Interviewer: How does a binder grip a surface where acidic side chains and lysines sit among small hydrophobic patches? That is the problem at this site on DNA-directed RNA polymerase subunit Rpo5, from Candidatus Aenigmatarchaeota archaeon.

The target sequence: MTEKEVNILKHFLVPEHVILSDEEKKELLERLNIKLEQLPKLSHKDAVVKAIDAVERDVIKITRDSPTAGVTTYYRLVIKG

The starting nanobody: EVQLVESGGGLVQAGGSLGLSCSASGLTFSDNVDGWYRQAPGKQREFVARISPKGIIMYADTVKGRFTISRDNAKNTVYLQMNSLKPEDTAVYYCSSIDDDSTEYWGQGTLVTVSS

Backbone model:
């Protein structure tokens, strides 16, 4: 009777590259006790940066789901270069 | 030569609304990441809103829910609709566009004053 839409993708961690909001960026830097320029870098020409329309000084959150290592999270600062 | 020209600034009472627009010549907004920034006296310029070529929109947390960015590609114009304005929104508002070489283009700004 009722159509139930079951999102079978609930079992996957789908987001691979996300641009942080200003608040998320601030919270990250405070938690890590670092300045923005201390983050590992990613060129504005990188294919990933272009794919998500990121720009210089964006911080990209990268989530990797490995069968052996589980979910790991990395952060990268977009730079010109 | 690239030119970005903002318009629509002025004096408005708190709680009111104001629409800004930005027209461009020498570049195509739909190819770039376009946005609005603002600078209040004695403060650093801060991000307000942006819209990407793919239509990805971001807002500063301080304006989310009150401001709306949009783009009319046929008119090569970017808009900022500002609702529920507060005195803290008083600033010079700048239009910007960033191309795929990370070159930044800026307008001269339009003053918005929100009185209580």
């Amino acid at each position: 009777m009722t159509e139930k839409e079951v999102n079978i993708l609930k079992h996957f961690l789908v987001p691979e590259h996300v641009i942080l909001s200003d608040e998320e960026k601030k919270e990250l830097l405070e938690r890590l006790n670092i300045k923005l320029e201390q983050l590992p870098k990613l060129s504005h020409k990188d294919a990933v940066v272009k794919a998500i329309d990121a720009v210089e000084r964006d911080v990209i959150k990268i989530t990797r789901d490995s069968p052996t290592a589980g979910v790991t999270t990395y952060y990268r600062l977009v730079i010109k270069g | 030569e690239v030119q970005l020209v903002e318009s629509g600034g002025g004096l408005v009472q708190a709680g009111g609304s104001l629409g800004l627009s930005c027209s461009a010549s020498g570049l195509t907004f739909s190819d770039n990441v376009d946005g609005w920034y603002r600078q209040a006296p004695g403060k650093q310029r801060e991000f307000v809103a942006r819209i990407s070529p793919k239509g990805i929109i971001m807002y500063a947390d301080t304006v989310k829910g009150r401001f709306t960015i949009s783009r009319d590609n046929a008119k090569n114009t970017v808009y900022l609709q500002m609702n529920s304005l507060k005195p803290e929104d008083t600033a010079v508002y700048y239009c910007s566009s960033i191309d795929d070489d990370s070159t930044e283009y800026w307008g001269q700004g339009t003053l918005v004053t929100v009185s209580s």

Designer: Every structure and binding outcome here is computed, not measured. Numbering runs sequentially along each chain, without an antibody scheme. Replacements are always in the binder, and I mark target residues as such.

Interviewer: The first round is I98V, in the CDR3 loop, where I98 rests against target V55. True or false: this boosts affinity.

Designer: True, predicted affinity goes up, and this becomes the working design. V98 still meets target V55. Valine keeps the branched hydrophobic character with one carbon fewer, so it may fit more easily, though the contacts alone don't explain the gain.

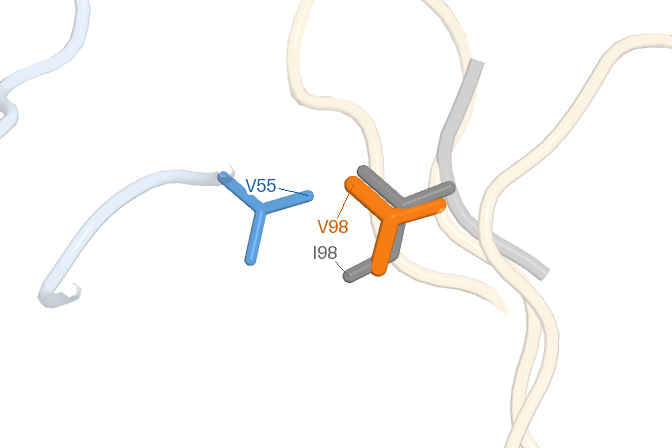
I98V beside target V55, with the old side chain gray, the new one orange and the target blue. Throughout, dashed lines are the polar contacts of just the one model drawn; the description keeps to bonds found in a majority of the models.

Interviewer: Next come S52T and V98T. S52, in CDR2, touches and hydrogen-bonds to target D53, while V98 meets target V55. Where does this variant stand against the working design?

Designer: Far behind in predicted binding, with no reliable placement on the target. Threonine may crowd position 52 or put a hydroxyl against a hydrophobic partner at 98; the effects can't be separated.

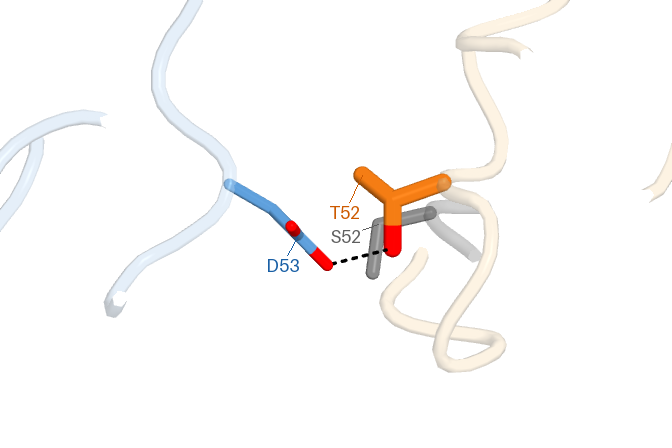
S52T beside target D53.

Interviewer: V98P and S102G both alter CDR3. V98 contacts target V55; S102 lies against target H44 and K80 and hydrogen-bonds to target E56. Can this variant out-bind the working design?

Designer: No, it is predicted to fall far short, and its docking is uncertain. Proline could distort the loop, while glycine removes a hydroxyl and adds flexibility. Either might be responsible.

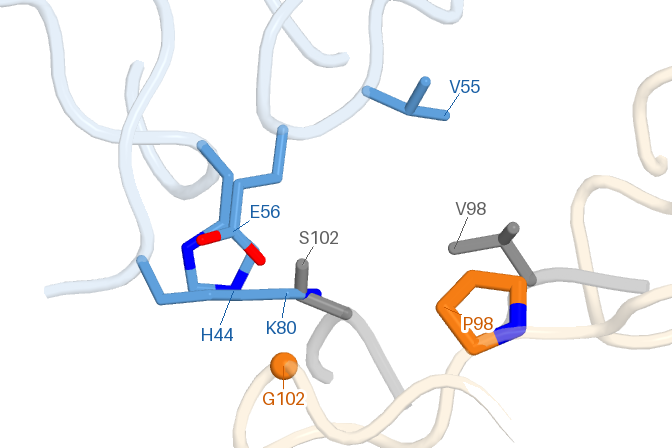
S102G and V98P with target H44, V55, E56 and K80.

Interviewer: In CDR2, S52 hydrogen-bonds to target D53, and G55 has no steady partner. What do S52G and G55H together do to affinity?

Designer: They raise it in the prediction, and both join V98 in the working design. G52 only grazes target D53, but the backbones of H55 and I56 now hydrogen-bond to that aspartate, R50 bonds to its backbone, and V33 in CDR1 settles against it. K54 loses its salt bridge to it, along with a hydrogen bond to the backbone of target K50. Perhaps the loop now cradles the aspartate more closely, but neither replacement can take sole credit.

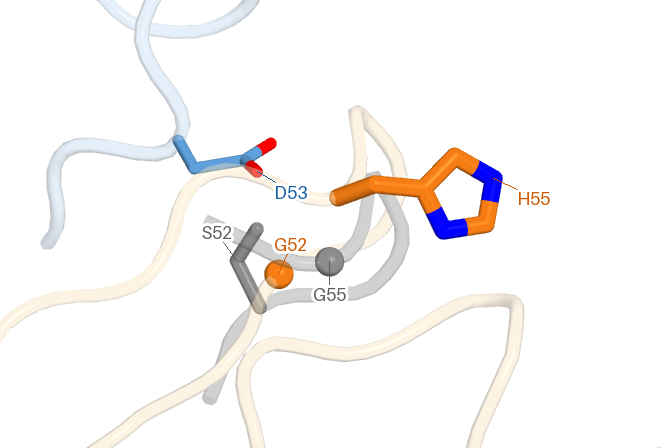
S52G and G55H around target D53.

Interviewer: Now R50P with P53I. Besides that new bond, R50 forms a salt bridge with target D58, and P53 leans on target D53. How should this variant rank?

Designer: Far below the working design in predicted binding, with no dependable bound arrangement. Losing the salt bridge could matter, as could moving a proline within CDR2.

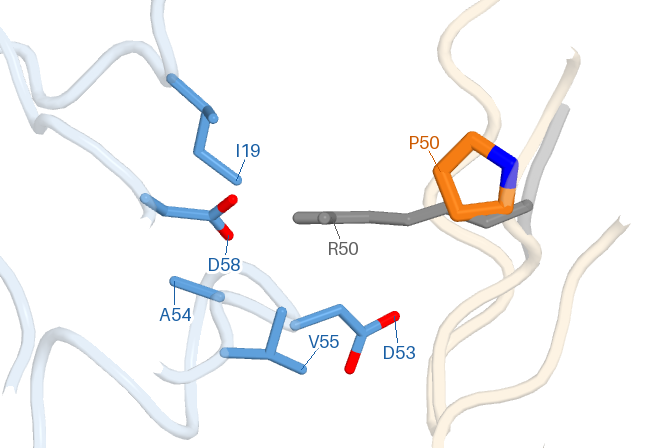
R50P, overlaid on the earlier design's pose, with target I19, D53 and D58.

Interviewer: S102D changes the serine that touches target H44 and K80 and bonds to target E56. Is binding better or worse?

Designer: Much worse, as modelled. D102 keeps both packing partners and hydrogen-bonds to the backbone of target E56, but brings a negative charge near that glutamate. Repulsion probably outweighs a new salt bridge between D100 and target K50.

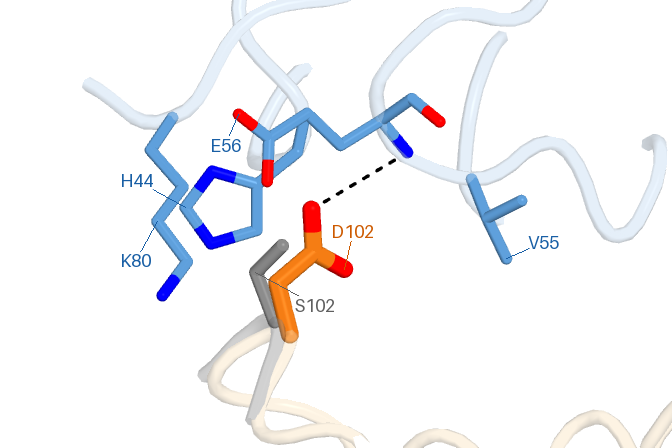
S102D with target H44, V55, E56 and K80.

Interviewer: P53T replaces the proline resting on target D53. True or false: affinity rises.

Designer: False; predicted affinity goes down. T53 hydrogen-bonds to target D53 through both backbone and side chain. Those bonds may not repay the loss of proline's ring, which restricts the loop's shape.

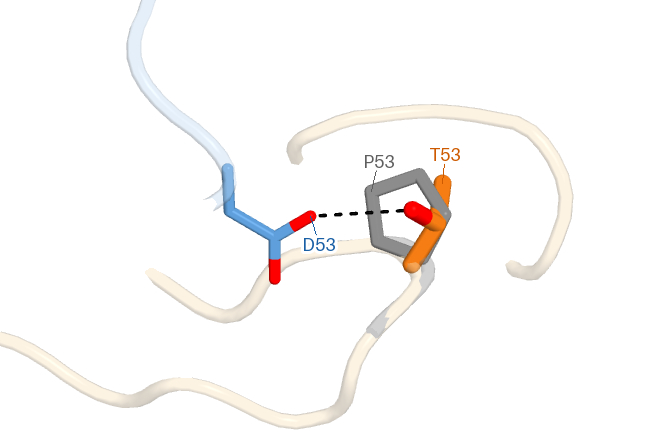
P53T beside target D53.

Interviewer: R50S comes with P53H. R50 holds target D58 and the backbone of target D53, which P53 also touches. Where does this pair stand?

Designer: Far behind the working design, by prediction, and no trustworthy complex emerges. Serine has neither arginine's reach nor its charge, though the histidine may contribute too.

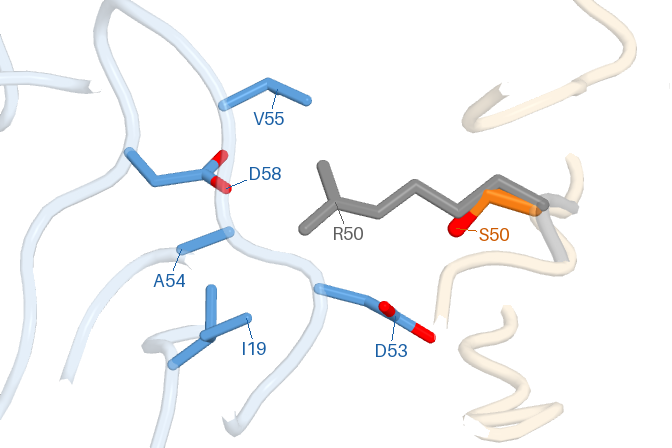
R50S, overlaid on the earlier design's pose, with target I19, D53 and D58.

Interviewer: S102Y puts a ring where serine meets target H44, E56 and K80. Can it out-bind the working design?

Designer: No, its computed binding falls far short, and its position on the target is unresolved. Tyrosine keeps a hydroxyl but carries it much farther out, on a side chain that may be too large here.

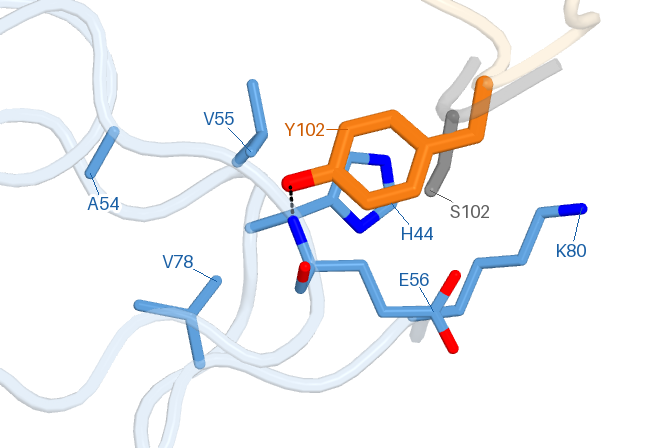
S102Y with target H44, E56, V78 and K80.

Interviewer: Take I56R with D100L. I56 lies against target I52 and D53, its backbone bonding to the latter; the backbone of D100, in CDR3, bonds to target H44. What happens to affinity?

Designer: Predicted affinity drops sharply, and the new contacts can't be read reliably. A charge beside target I52 could be unfavorable, or leucine could unsettle CDR3.

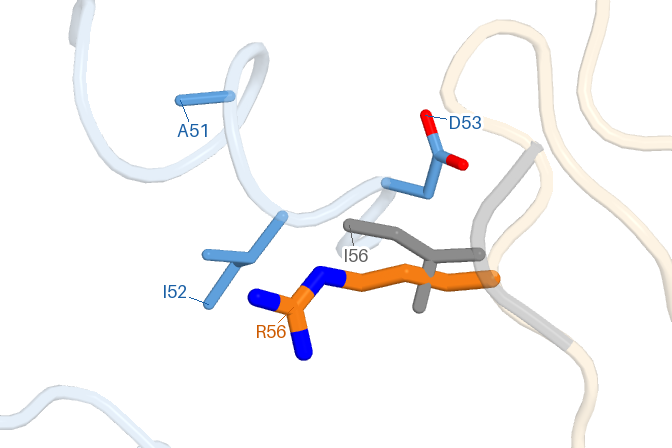
I56R with target A51, I52 and D53.

Interviewer: R50A alone trims the arginine that bridges to target D58 and bonds to the backbone of target D53. How should it rank?

Designer: Far below the working design in modelled binding, with no convincing docked structure. This isolates position 50: alanine can make neither interaction, which suggests that the arginine anchors the interface.

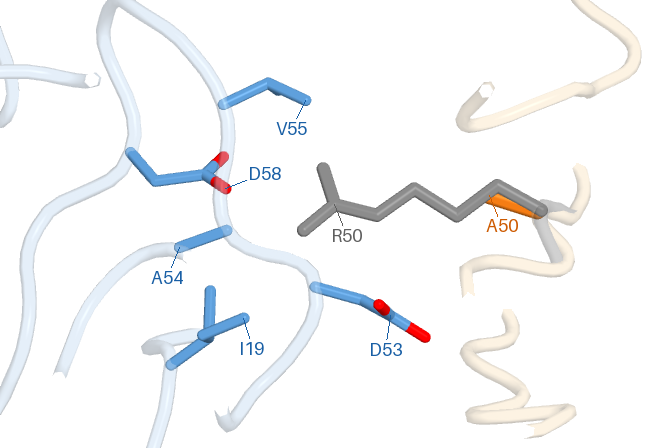
R50A, overlaid on the earlier design's pose, with target I19, D53 and D58.

Interviewer: P53Y swaps the proline against target D53 for an aromatic residue. Better or worse?

Designer: Worse, in predicted binding. Y53 reaches target K50, touching it and hydrogen-bonding to its backbone, while its own backbone bonds to target D53. Again, added contacts seem not to compensate for losing proline.

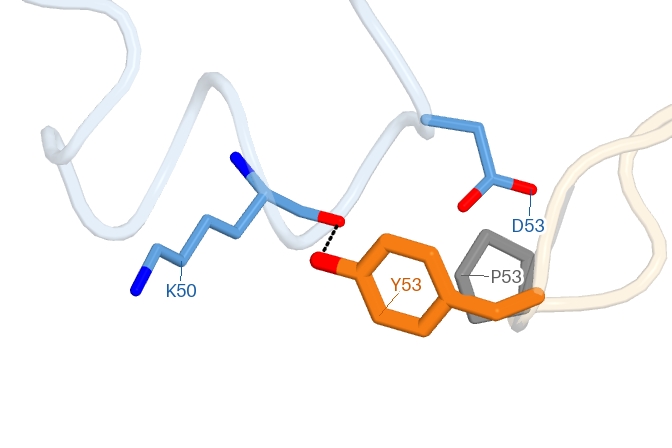
P53Y with target K50 and D53.

Interviewer: Next, R50T with D101N. R50 engages target D53 and D58, whereas D101, in CDR3, only brushes target H44 and K80. True or false: these boost affinity.

Designer: False; predicted affinity falls steeply, and no binding mode is clear. Given R50A, losing arginine could be enough, so the effect of D101N remains unknown.

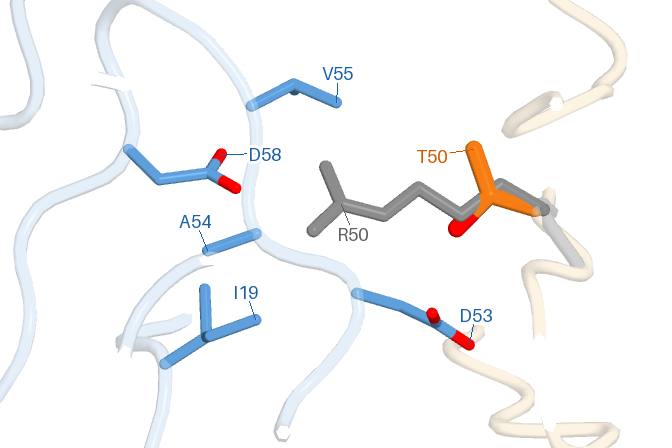
R50T, overlaid on the earlier design's pose, with target I19, D53 and D58.

Interviewer: P53F exchanges the proline touching target D53 for phenylalanine. Where does that stand?

Designer: Behind the working design, as computed. F53 contacts target K50, and its backbone bonds to target D53. Small polar and large aromatic residues both lose here, pointing to proline's backbone constraint as the likely advantage.

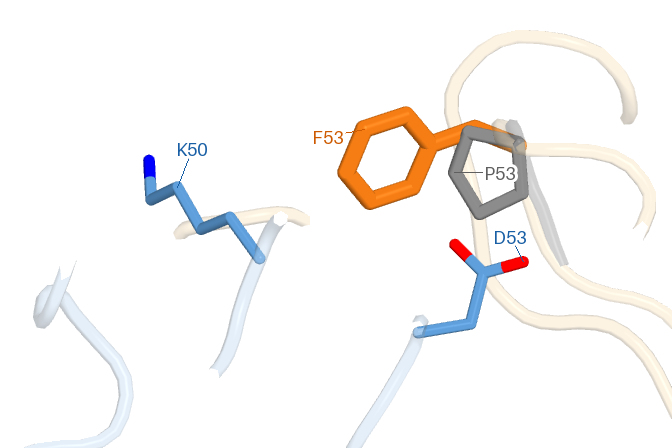
P53F with target K50 and D53.

Interviewer: In CDR2, K54 lies against target A51 and D53, with a backbone bond to the aspartate. Can K54S out-bind the working design?

Designer: No, the prediction is a tie, so K54 stays. S54 keeps the backbone bond and trades the packing for a side-chain hydrogen bond to target D53. A positive charge appears unnecessary here.

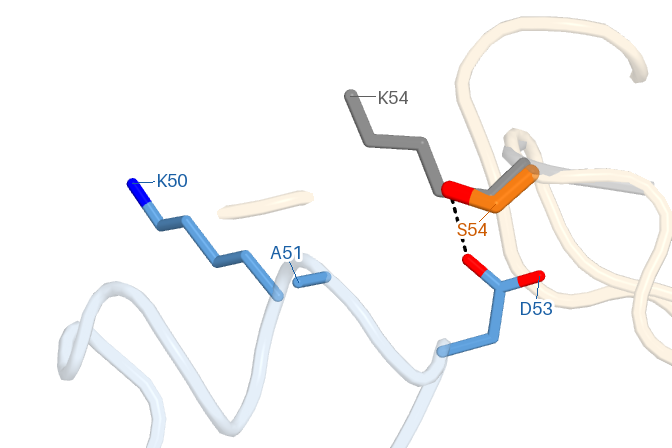
K54S with target K50, A51 and D53.

Interviewer: D101 makes only glancing contact with target H44 and K80. What does D101V do to affinity?

Designer: It lowers predicted affinity. V101 skims the same residues, so the contacts don't explain the loss.

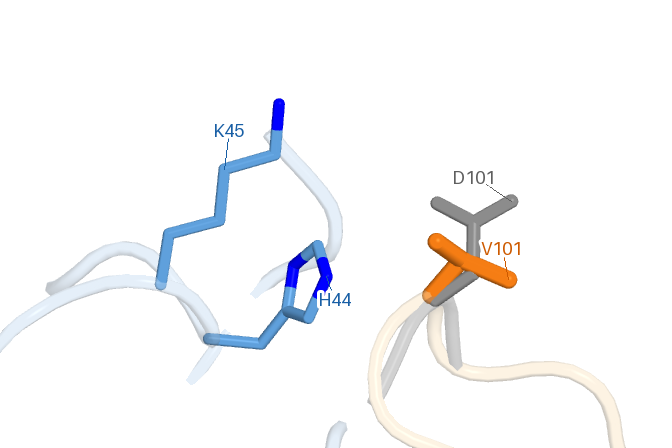
D101V with target H44 and K45.

Interviewer: Now K54E with I56Y. Both old residues touch target D53 and bond to it through their backbones; K54 also meets target A51, and I56 target I52. How should the pair rank?

Designer: Below the working design in predicted binding. E54 and Y56 keep those contacts, but R50 loses its bond to the backbone of target D53. Glutamate near that aspartate may be unfavorable, or tyrosine's bulk may shift the loop.

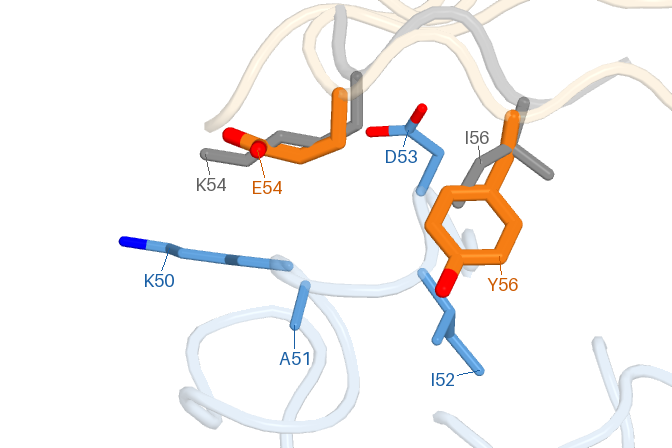
I56Y and K54E with target K50, A51, I52 and D53.

Interviewer: D101Y comes with S102A. D101 grazes target H44 and K80, while S102 sits against both and bonds to target E56. Better or worse?

Designer: Far worse, by prediction. Y101 remains peripheral, and A102 keeps the packing but loses the hydrogen bond. D100 gains a salt bridge with target K50, yet binder E104 now lies near target E56. The missing bond and that repulsion are plausible causes, though neither replacement is isolated.

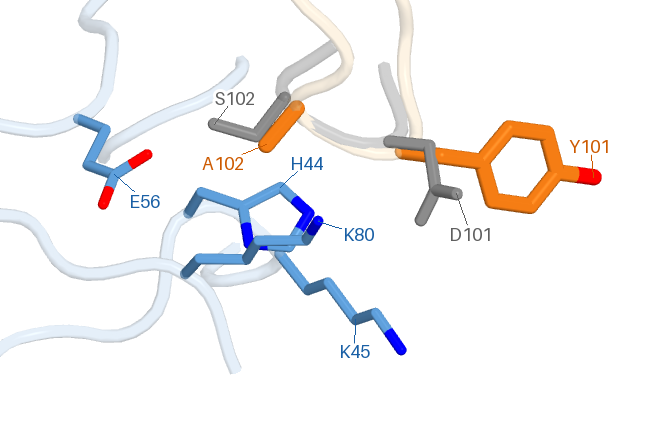
S102A and D101Y with target H44, K45, E56 and K80.

Interviewer: Which design comes out best overall?

Designer: The one carrying I98V, S52G and G55H. It is predicted to bind far better than the start, with moderate confidence in the modelled interface.

Its sequence: EVQLVESGGGLVQAGGSLGLSCSASGLTFSDNVDGWYRQAPGKQREFVARIGPKHIIMYADTVKGRFTISRDNAKNTVYLQMNSLKPEDTAVYYCSSVDDDSTEYWGQGTLVTVSS

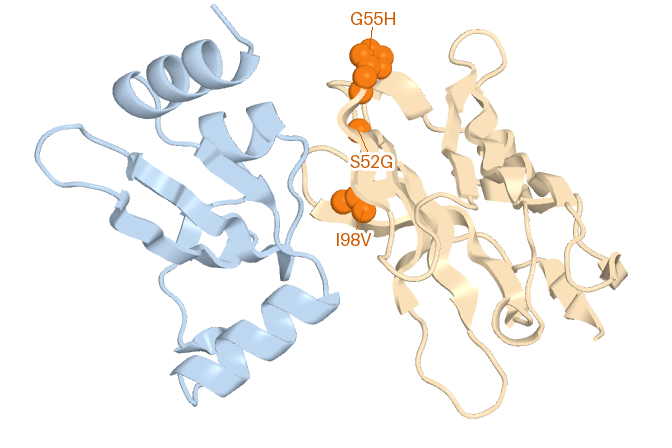
The whole final complex, with the target pale blue, the binder pale orange and the side chains that differ from the start as orange spheres.

Interviewer: What does this target want from a binder?

Designer: The predictions favor a CDR2 that surrounds target D53 with backbone hydrogen bonds from positions 54 to 56, with G52 and H55 taken together and proline kept at 53. They favor arginine at 50, long and positive enough to pair with target D58. Position 54 accepts lysine or serine, and hydrophobic I56 appears to suit target I52, although it is never changed alone.

In CDR3, they favor a compact hydrophobic valine at 98 against target V55, aspartate over valine at 101, and a small, neutral serine at 102 to hydrogen-bond with target E56. They argue against removing R50, placing negative charge or bulk at 102, and giving up P53 for extra contacts.